The target is a BLUF domain-containing protein from Sphingomonadales.

Target sequence: MHRIIYISTAADGLTDAGVADIVATAERDNPANQLTGFLLYNQRNFLQMLEGPRDRIGSLMRRIISDERHHGIVMMVDEEIAARSCADWQMRWIRLSLDMGRRSEELQTSLPVLSPGATQIVRNFALLS

Starting nanobody, numbered sequentially along the chain: QVQLQESGGGSVQAGGSLRLSCVASGSTSNILITDWYRQAPGKQRELVAGITSGGKLTYGDFVKGRFTISRDNAKNTVYLQMDSLKPEDTAVYYCAAIVREGPFTFNGYWGHGTQVTVSS

Here is the predicted structure of the unmutated complex.
């Protein structure tokens, strides 16, 4: 079982409807590839966490890196794990509140349990954006 | 920065063969993987074959030994030899490259595609 987290830059002109389409496609396709995860979007950058078999993640990453809706992929986490942290999530778009003061509390209740390093990366993305 | 140009597409009868070419130009020394994808009308793009800079090959399950990917480094060209073609292979075929652009940074590049049509 493997986990990755990456950050990327959204393509110019990508709309909220375009992001919703990305999430809907992943939610539809991930079960067939034994993948689970979540997505954050802060209007400029994506953060995505994916969990599943290493070969399935590798195949999906080739498509993700080549996807024209974003660029500048930075791998933040690449680790072996014993069990999934969000096994029921085909792809969850964790929406970031426009109210910056509520984000810390919302993330505490919305994020699955991750490694300490992975948790810090996700919180930094969400709270500093 | 990498530019990719596909060629070799066309129309062929079922059971026939075609050879696709993908010529890379620009900053080609940082290409990690070159792939062929295809997209039929109304379907999602799917991986046909890939070759890493180290020569490791990958094929889509539907290929079943009918296609062969190869590389000529002197020409910065990746080939897809397609044999025993079926009408189901009708699609636009795209070359794609994954390029390392920093220690931890990657980008993807796509060609414009070449049409393959297989008639029964």
């Amino acid at each position: 079982m493997h986990r990755i987290i990456y950050i990327s830059t959204a393509a110019d002109g990508l709309t909220d409807a375009g992001v919703a389409d990305i999430v809907a496609t992943a939610e539809r396709d991930n079960p067939a590839n034994q993948l689970t995860g979540f997505l954050l979007y802060n209007q400029r950058n994506f953060l995505q966490m994916l969990e599943g078999p290493r070969d399935r993640i590798g195949s999906l990453m080739r498509r993700i890196i080549s996807d024209e809706r974003h660029h500048g992929i930075v791998m933040m986490v690449d680790e072996e794990i014993a069990a999934r942290s969000c096994a029921d999530w085909q792809m969850r778009w964790i929406r970031l509140s426009l109210d910056m003061g509520r984000r810390s509390e919302e993330l505490q209740t919305s994020l699955p349990v991750l490694s300490p390093g992975a948790t810090q990366i996700v919180r930094n993305f969400a709270l500093l954006s | 920065q990498v530019q990719l140009q596909e060629s070799g597409g066309g129309s062929v009868q079922a059971g026939g063969s075609l050879r696709l070419s993908c010529v890379a130009s620009g900053s080609t020394s940082n290409i990690l993987i070159t792939d062929w994808y295809r997209q039929a009308p109304g379907k999602q793009r799917e991986l046909v074959a890939g070759i890493t800079s180290g020569g490791k090959l990958t094929y889509g399950d539907f290929v079943k030994g009918r296609f062969t990917i190869s590389r000529d480094n002197a020409k910065n060209t990746v080939y897809l030899q397609m044999d025993s073609l079926k009408p189901e292979d009708t699609a636009v075929y795209y070359c794609a490259a994954i390029v390392r652009e920093g220690p931890f940074t990657f980008n993807g590049y796509w060609g414009h595609g070449t049409q393959v049509t297989v008639s029964s």

All structures and effects on binding described here are computed, and none has been measured.

## Mutant 1: I33Y+T105D

In the starting nanobody, our first parent, I33 in CDR1 rests against R62 on a target helix, while T105 in CDR3 only grazes the target's strand residues I73 and V74. Substituting tyrosine and aspartate together is predicted to be severely damaging, and the parent stays. The mutant has no reliably modelled binding position, so there are no new contacts to interpret. The ring may crowd R62, or the carboxylate may sit poorly beside a hydrophobic strand, but the pair cannot separate these explanations.

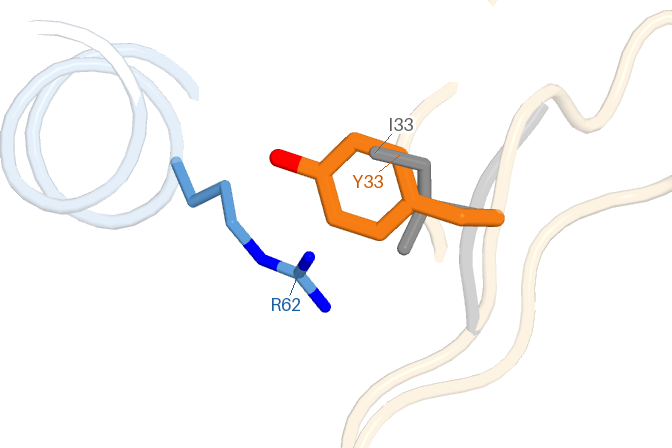
I33Y overlaid on the parent's pose near target R62, with the old side chain gray, the new one orange and target residues blue, as in all the close-ups. Each close-up shows one of several predicted models, with close polar atoms joined by dashes; the text counts only contacts that most of the models share.

## Mutant 2: G108A

G108 in CDR3 has no side chain and meets the target through a backbone hydrogen bond with I65. With alanine here, computed binding goes up, and this mutant becomes the parent.

The new methyl group lies against target I65 and S66, although the backbone hydrogen bond is no longer seen. Further along the loop, binder F104 gains side-chain contact with target M75. The methyl probably fills a small gap against the helix, and since alanine is less flexible than glycine, it may also steady CDR3.

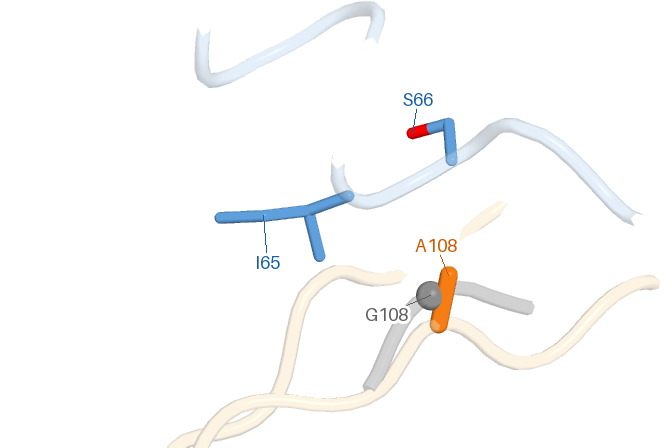
G108A beside target I65 and S66.

## Mutant 3: F106W

F106 in CDR3 sets its ring against target I65 and M75, spanning helix and strand, while its backbone hydrogen-bonds to that of I73. Enlarging it to tryptophan gives a predicted loss, so phenylalanine is kept.

W106 preserves all of these interactions, but binder F104 loses its packing against M75. The larger indole may fit less comfortably and shift the loop, though the contacts alone do not establish that.

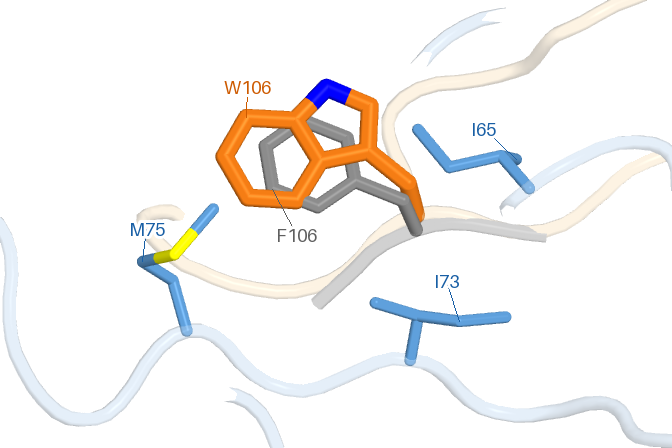
F106W with target I65, I73 and M75.

## Mutant 4: I33L

Here I33, the CDR1 residue leaning on target R62, is exchanged for its isomer leucine. The substitution is predicted to be tolerated, with essentially no change in binding, and is not carried forward.

L33 touches R62 just as isoleucine does, suggesting that either aliphatic shape can cover the arginine's side chain. Binder F104 again loses its packing against target M75, this time at no evident cost, so that contact is probably not the whole explanation for F106W.

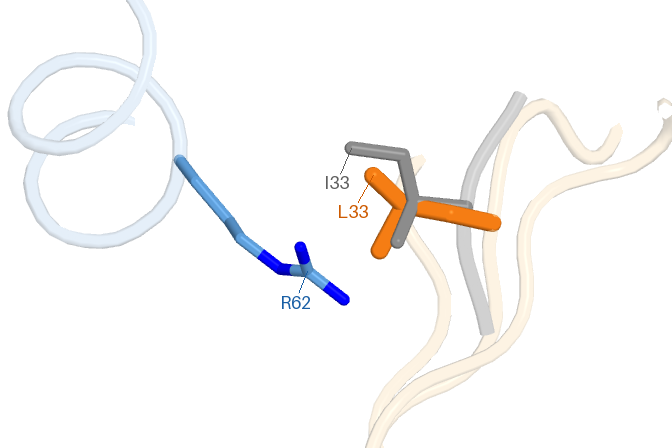
I33L next to target R62.

## Mutant 5: A108L

The methyl of binder A108 sits against I65 and S66 on the target helix, and leucine extends it into a branched hydrophobic group. Computed binding falls sharply, and the parent keeps its alanine.

No trustworthy complex emerges. The likely reason is steric: with the loop backbone this close to the helix, there seems to be room for a methyl, whereas leucine would push the partners apart.

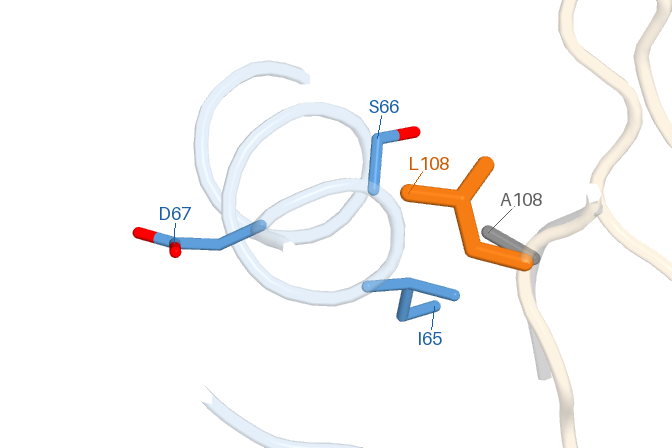
A108L overlaid on the parent's pose, with target I65, S66 and D67.

## Mutant 6: F104R+T105L

These CDR3 neighbors run along the target strand. F104 lies against M75 and shares a backbone hydrogen bond with it, while T105 makes only glancing contact with I73 and V74. The arginine and leucine pair is predicted to be advantageous, and both substitutions enter the parent.

R104 keeps the hydrogen bond and the packing with M75, presumably using its long aliphatic stem in place of the ring. L105 now rests against target G72, where the absence of a side chain leaves backbone accessible to a nonpolar group. That added contact is a plausible source of the gain, but neither substitution is tested alone.

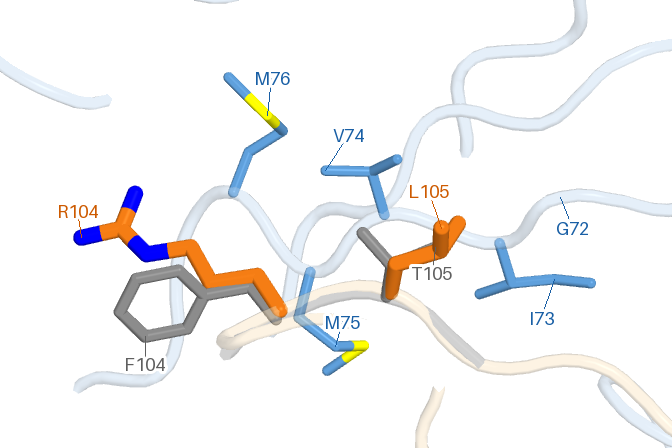
F104R+T105L along target residues G72 to M76.

## Mutant 7: R104P+L105T

Binder R104, which pairs with target M75 and lies against its side chain, becomes proline, and L105, resting on target G72, reverts to threonine. The result is a large predicted loss, and neither substitution is kept.

The contacts do not explain it. P104 retains the backbone hydrogen bond with M75 and touches both V74 and M75, while T105 touches G72 and V74. Proline restricts the backbone and lacks an amide hydrogen, so it may strain a segment running alongside a strand. Removing the leucine could contribute too.

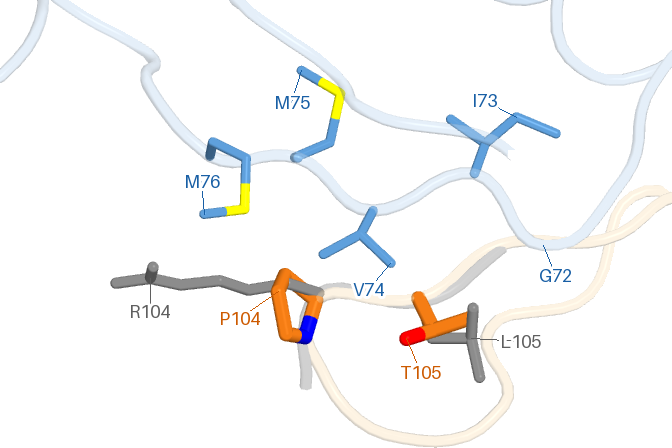
R104P+L105T along target residues G72 to M76.

## Mutant 8: F106M+A108L

Both CDR3 positions bear on target I65, with F106 also reaching M75 and A108 also touching S66. Methionine and leucine together are computed to be strongly unfavorable, leaving the parent unchanged.

The nanobody cannot be placed with any certainty. A108L did the same by itself in an earlier parent and could account for the whole effect, so we learn little about methionine at 106.

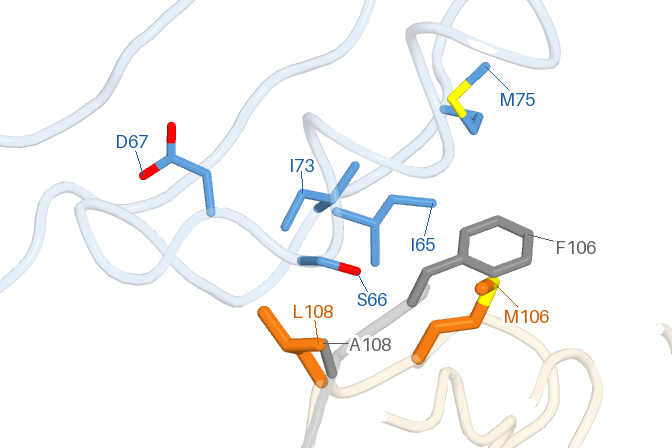
F106M+A108L overlaid on the parent's pose, with target I65, S66, D67, I73 and M75.

## Mutant 9: D35I

D35 in CDR1 forms a salt bridge with target R62, and isoleucine replaces its carboxylate with a hydrocarbon of similar size. Computed binding drops steeply, so aspartate stays.

The model no longer settles on a dependable arrangement. Binder I33 and I98 flank R62 with nonpolar surface, and a partly enclosed arginine generally needs a countercharge. D35 probably supplies it, which isoleucine cannot do.

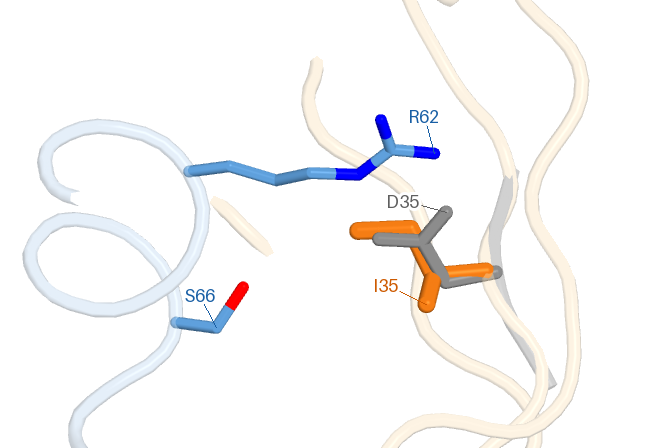
D35I overlaid on the parent's pose, with target R62 and S66.

## Mutant 10: N107M

N107 in CDR3 makes a hydrogen bond to the backbone of G72, in the target loop leading into the strand. The methionine mutant underperforms in silico and is set aside.

M107 loses that bond and merely brushes target I65 and G72. Exposed backbone is well served by a short amide, and the longer nonpolar side chain apparently finds too little surface to compensate.

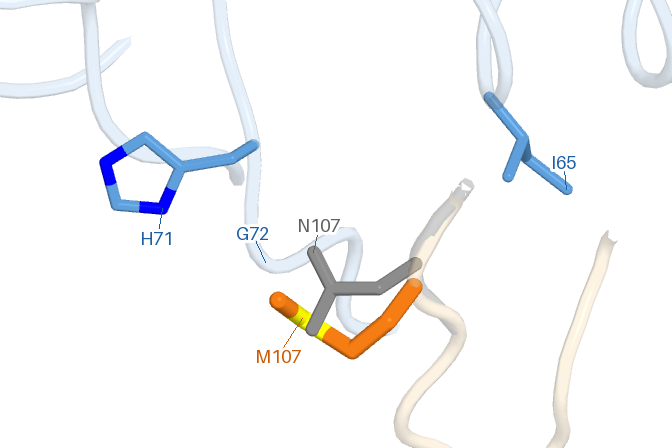
N107M near target I65, H71 and G72.

## Mutant 11: T58L+F106I

In the current parent, T58 in CDR2 hydrogen-bonds to target R62, and F106 bridges target I65 and M75. Making both aliphatic is predicted to be highly damaging, and the parent is retained.

L58 still touches R62, but without the hydrogen bond. I106 keeps the backbone bond to I73 and the contact with I65, yet no longer reaches M75. Each substitution thus gives up an interaction, and either or both could underlie the loss.

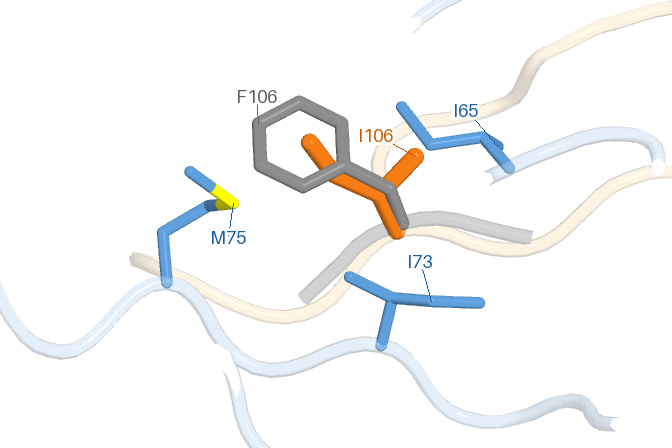
The F106I substitution with target I65, I73 and M75.

## Mutant 12: F106S

Serine puts a small polar group in place of the binder's F106 ring, which covers target I65 and M75. A large predicted loss follows, and F106 remains.

No convincing docked structure is obtained. Serine could in principle still make the backbone hydrogen bond to target I73, so this single substitution points to the side chain itself. The ring probably anchors CDR3 by burying the hydrophobic patch between helix and strand.

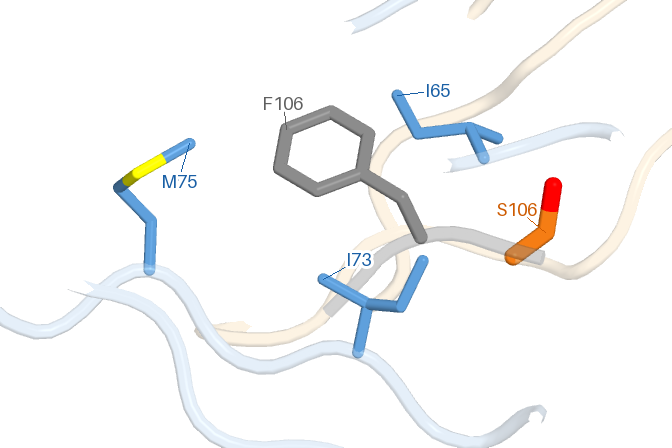
F106S with target I65, I73 and M75.

## Mutant 13: A108K

Binder A108, tucked against target I65 and S66, now becomes a long, positively charged lysine. This is computed to be very unfavorable, and alanine is kept.

As with leucine, the binding position is left unresolved. Since a hydrophobic and a charged side chain fare alike, size is the simplest common explanation, although burying a charge could add to the cost.

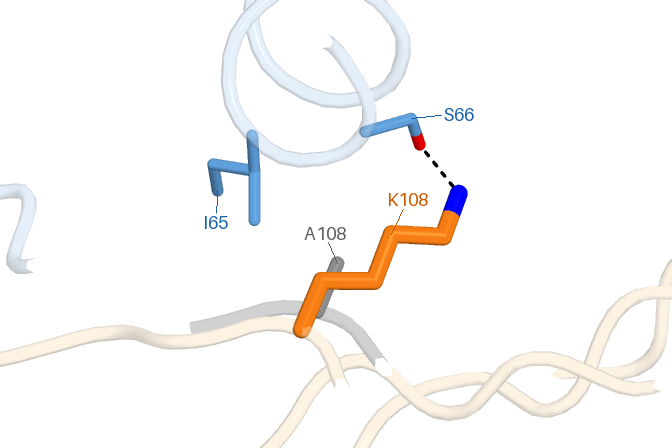
A108K beside target I65 and S66.

## Mutant 14: I33Y+L105I

Tyrosine replaces binder I33 against target R62, and isoleucine replaces binder L105 against target G72. The mutant underperforms in silico by a wide margin and does not replace the parent.

Y33 still contacts R62, but I105 loses the packing against G72 and only skims I73 and V74, much like the original threonine. Branching close to the backbone may suit this position less well than leucine's shape. However, both mutants containing I33Y fare badly, so the tyrosine is also suspect, and neither substitution is isolated.

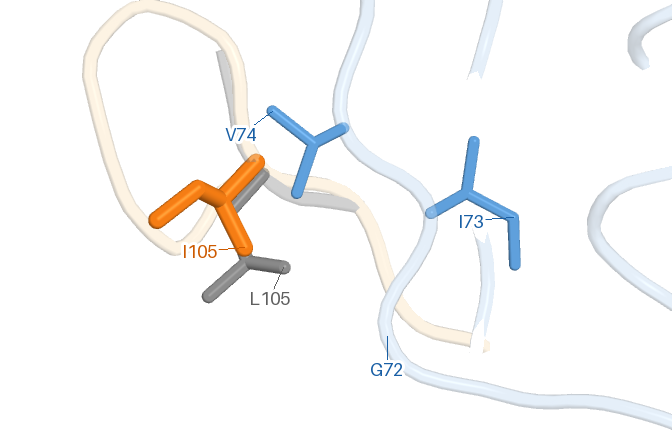
The L105I substitution with target G72, I73 and V74.

## Mutant 15: I33K+F106Q

Two hydrophobic binder residues turn polar: I33, beside target R62, becomes lysine, and F106, over target I65 and M75, becomes glutamine. Computed binding goes down markedly, and the parent stands.

The prediction offers no credible complex. Lysine would bring a positive charge next to R62, and glutamine would cover the hydrophobic patch poorly. The latter agrees with F106S, though the two effects cannot be separated here.

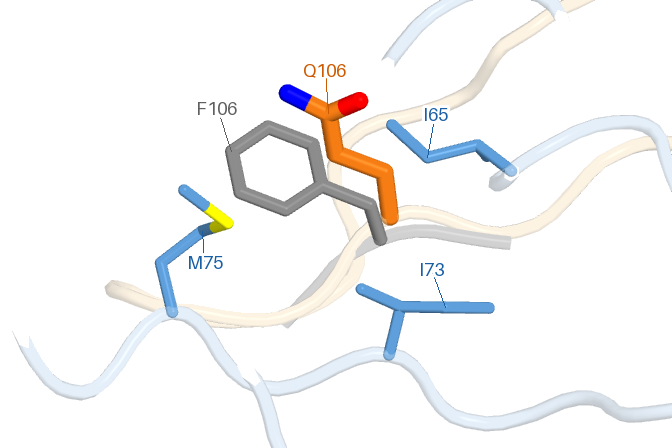
The F106Q substitution overlaid on the parent's pose, with target I65, I73 and M75.

## What the predictions favor

The best design is mutant 6, carrying F104R+T105L+G108A. Its interface is modelled with confidence, and its predicted binding is far better than that of the starting nanobody.

Final sequence: QVQLQESGGGSVQAGGSLRLSCVASGSTSNILITDWYRQAPGKQRELVAGITSGGKLTYGDFVKGRFTISRDNAKNTVYLQMDSLKPEDTAVYYCAAIVREGPRLFNAYWGHGTQVTVSS

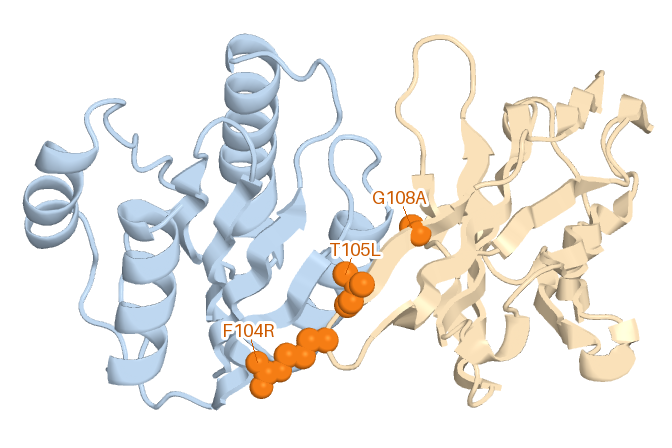
The whole final complex, with the target pale blue, the binder pale orange and the side chains that differ from the start as orange spheres.

The predictions favor a CDR3 fitted closely across the target's helix and strand. Phenylalanine at binder 106 covers target I65 and M75 best among the residues tried, and alanine at 108 suits the tight space against I65 and S66. Asparagine at 107 satisfies the backbone of G72. Arginine at 104 and leucine at 105 are favored as a pair, with the backbones of 104 and 106 bonding to target M75 and I73.

Target R62 appears to want a countercharge from binder D35, a hydrogen bond from T58, and aliphatic cover from I98 and from isoleucine or leucine at 33. The framework completes the modelled site, with R45 forming a salt bridge to target E68 and W110 contacting S66 and E68, though neither is varied here.

The clearest things to avoid are bulky residues at 108, shrinking or enlarging the ring at 106, and replacing the polar groups at 35 and 107 with hydrophobic ones. Tyrosine or lysine at 33, leucine at 58 and proline at 104 also look unpromising, but that evidence comes only from double mutants.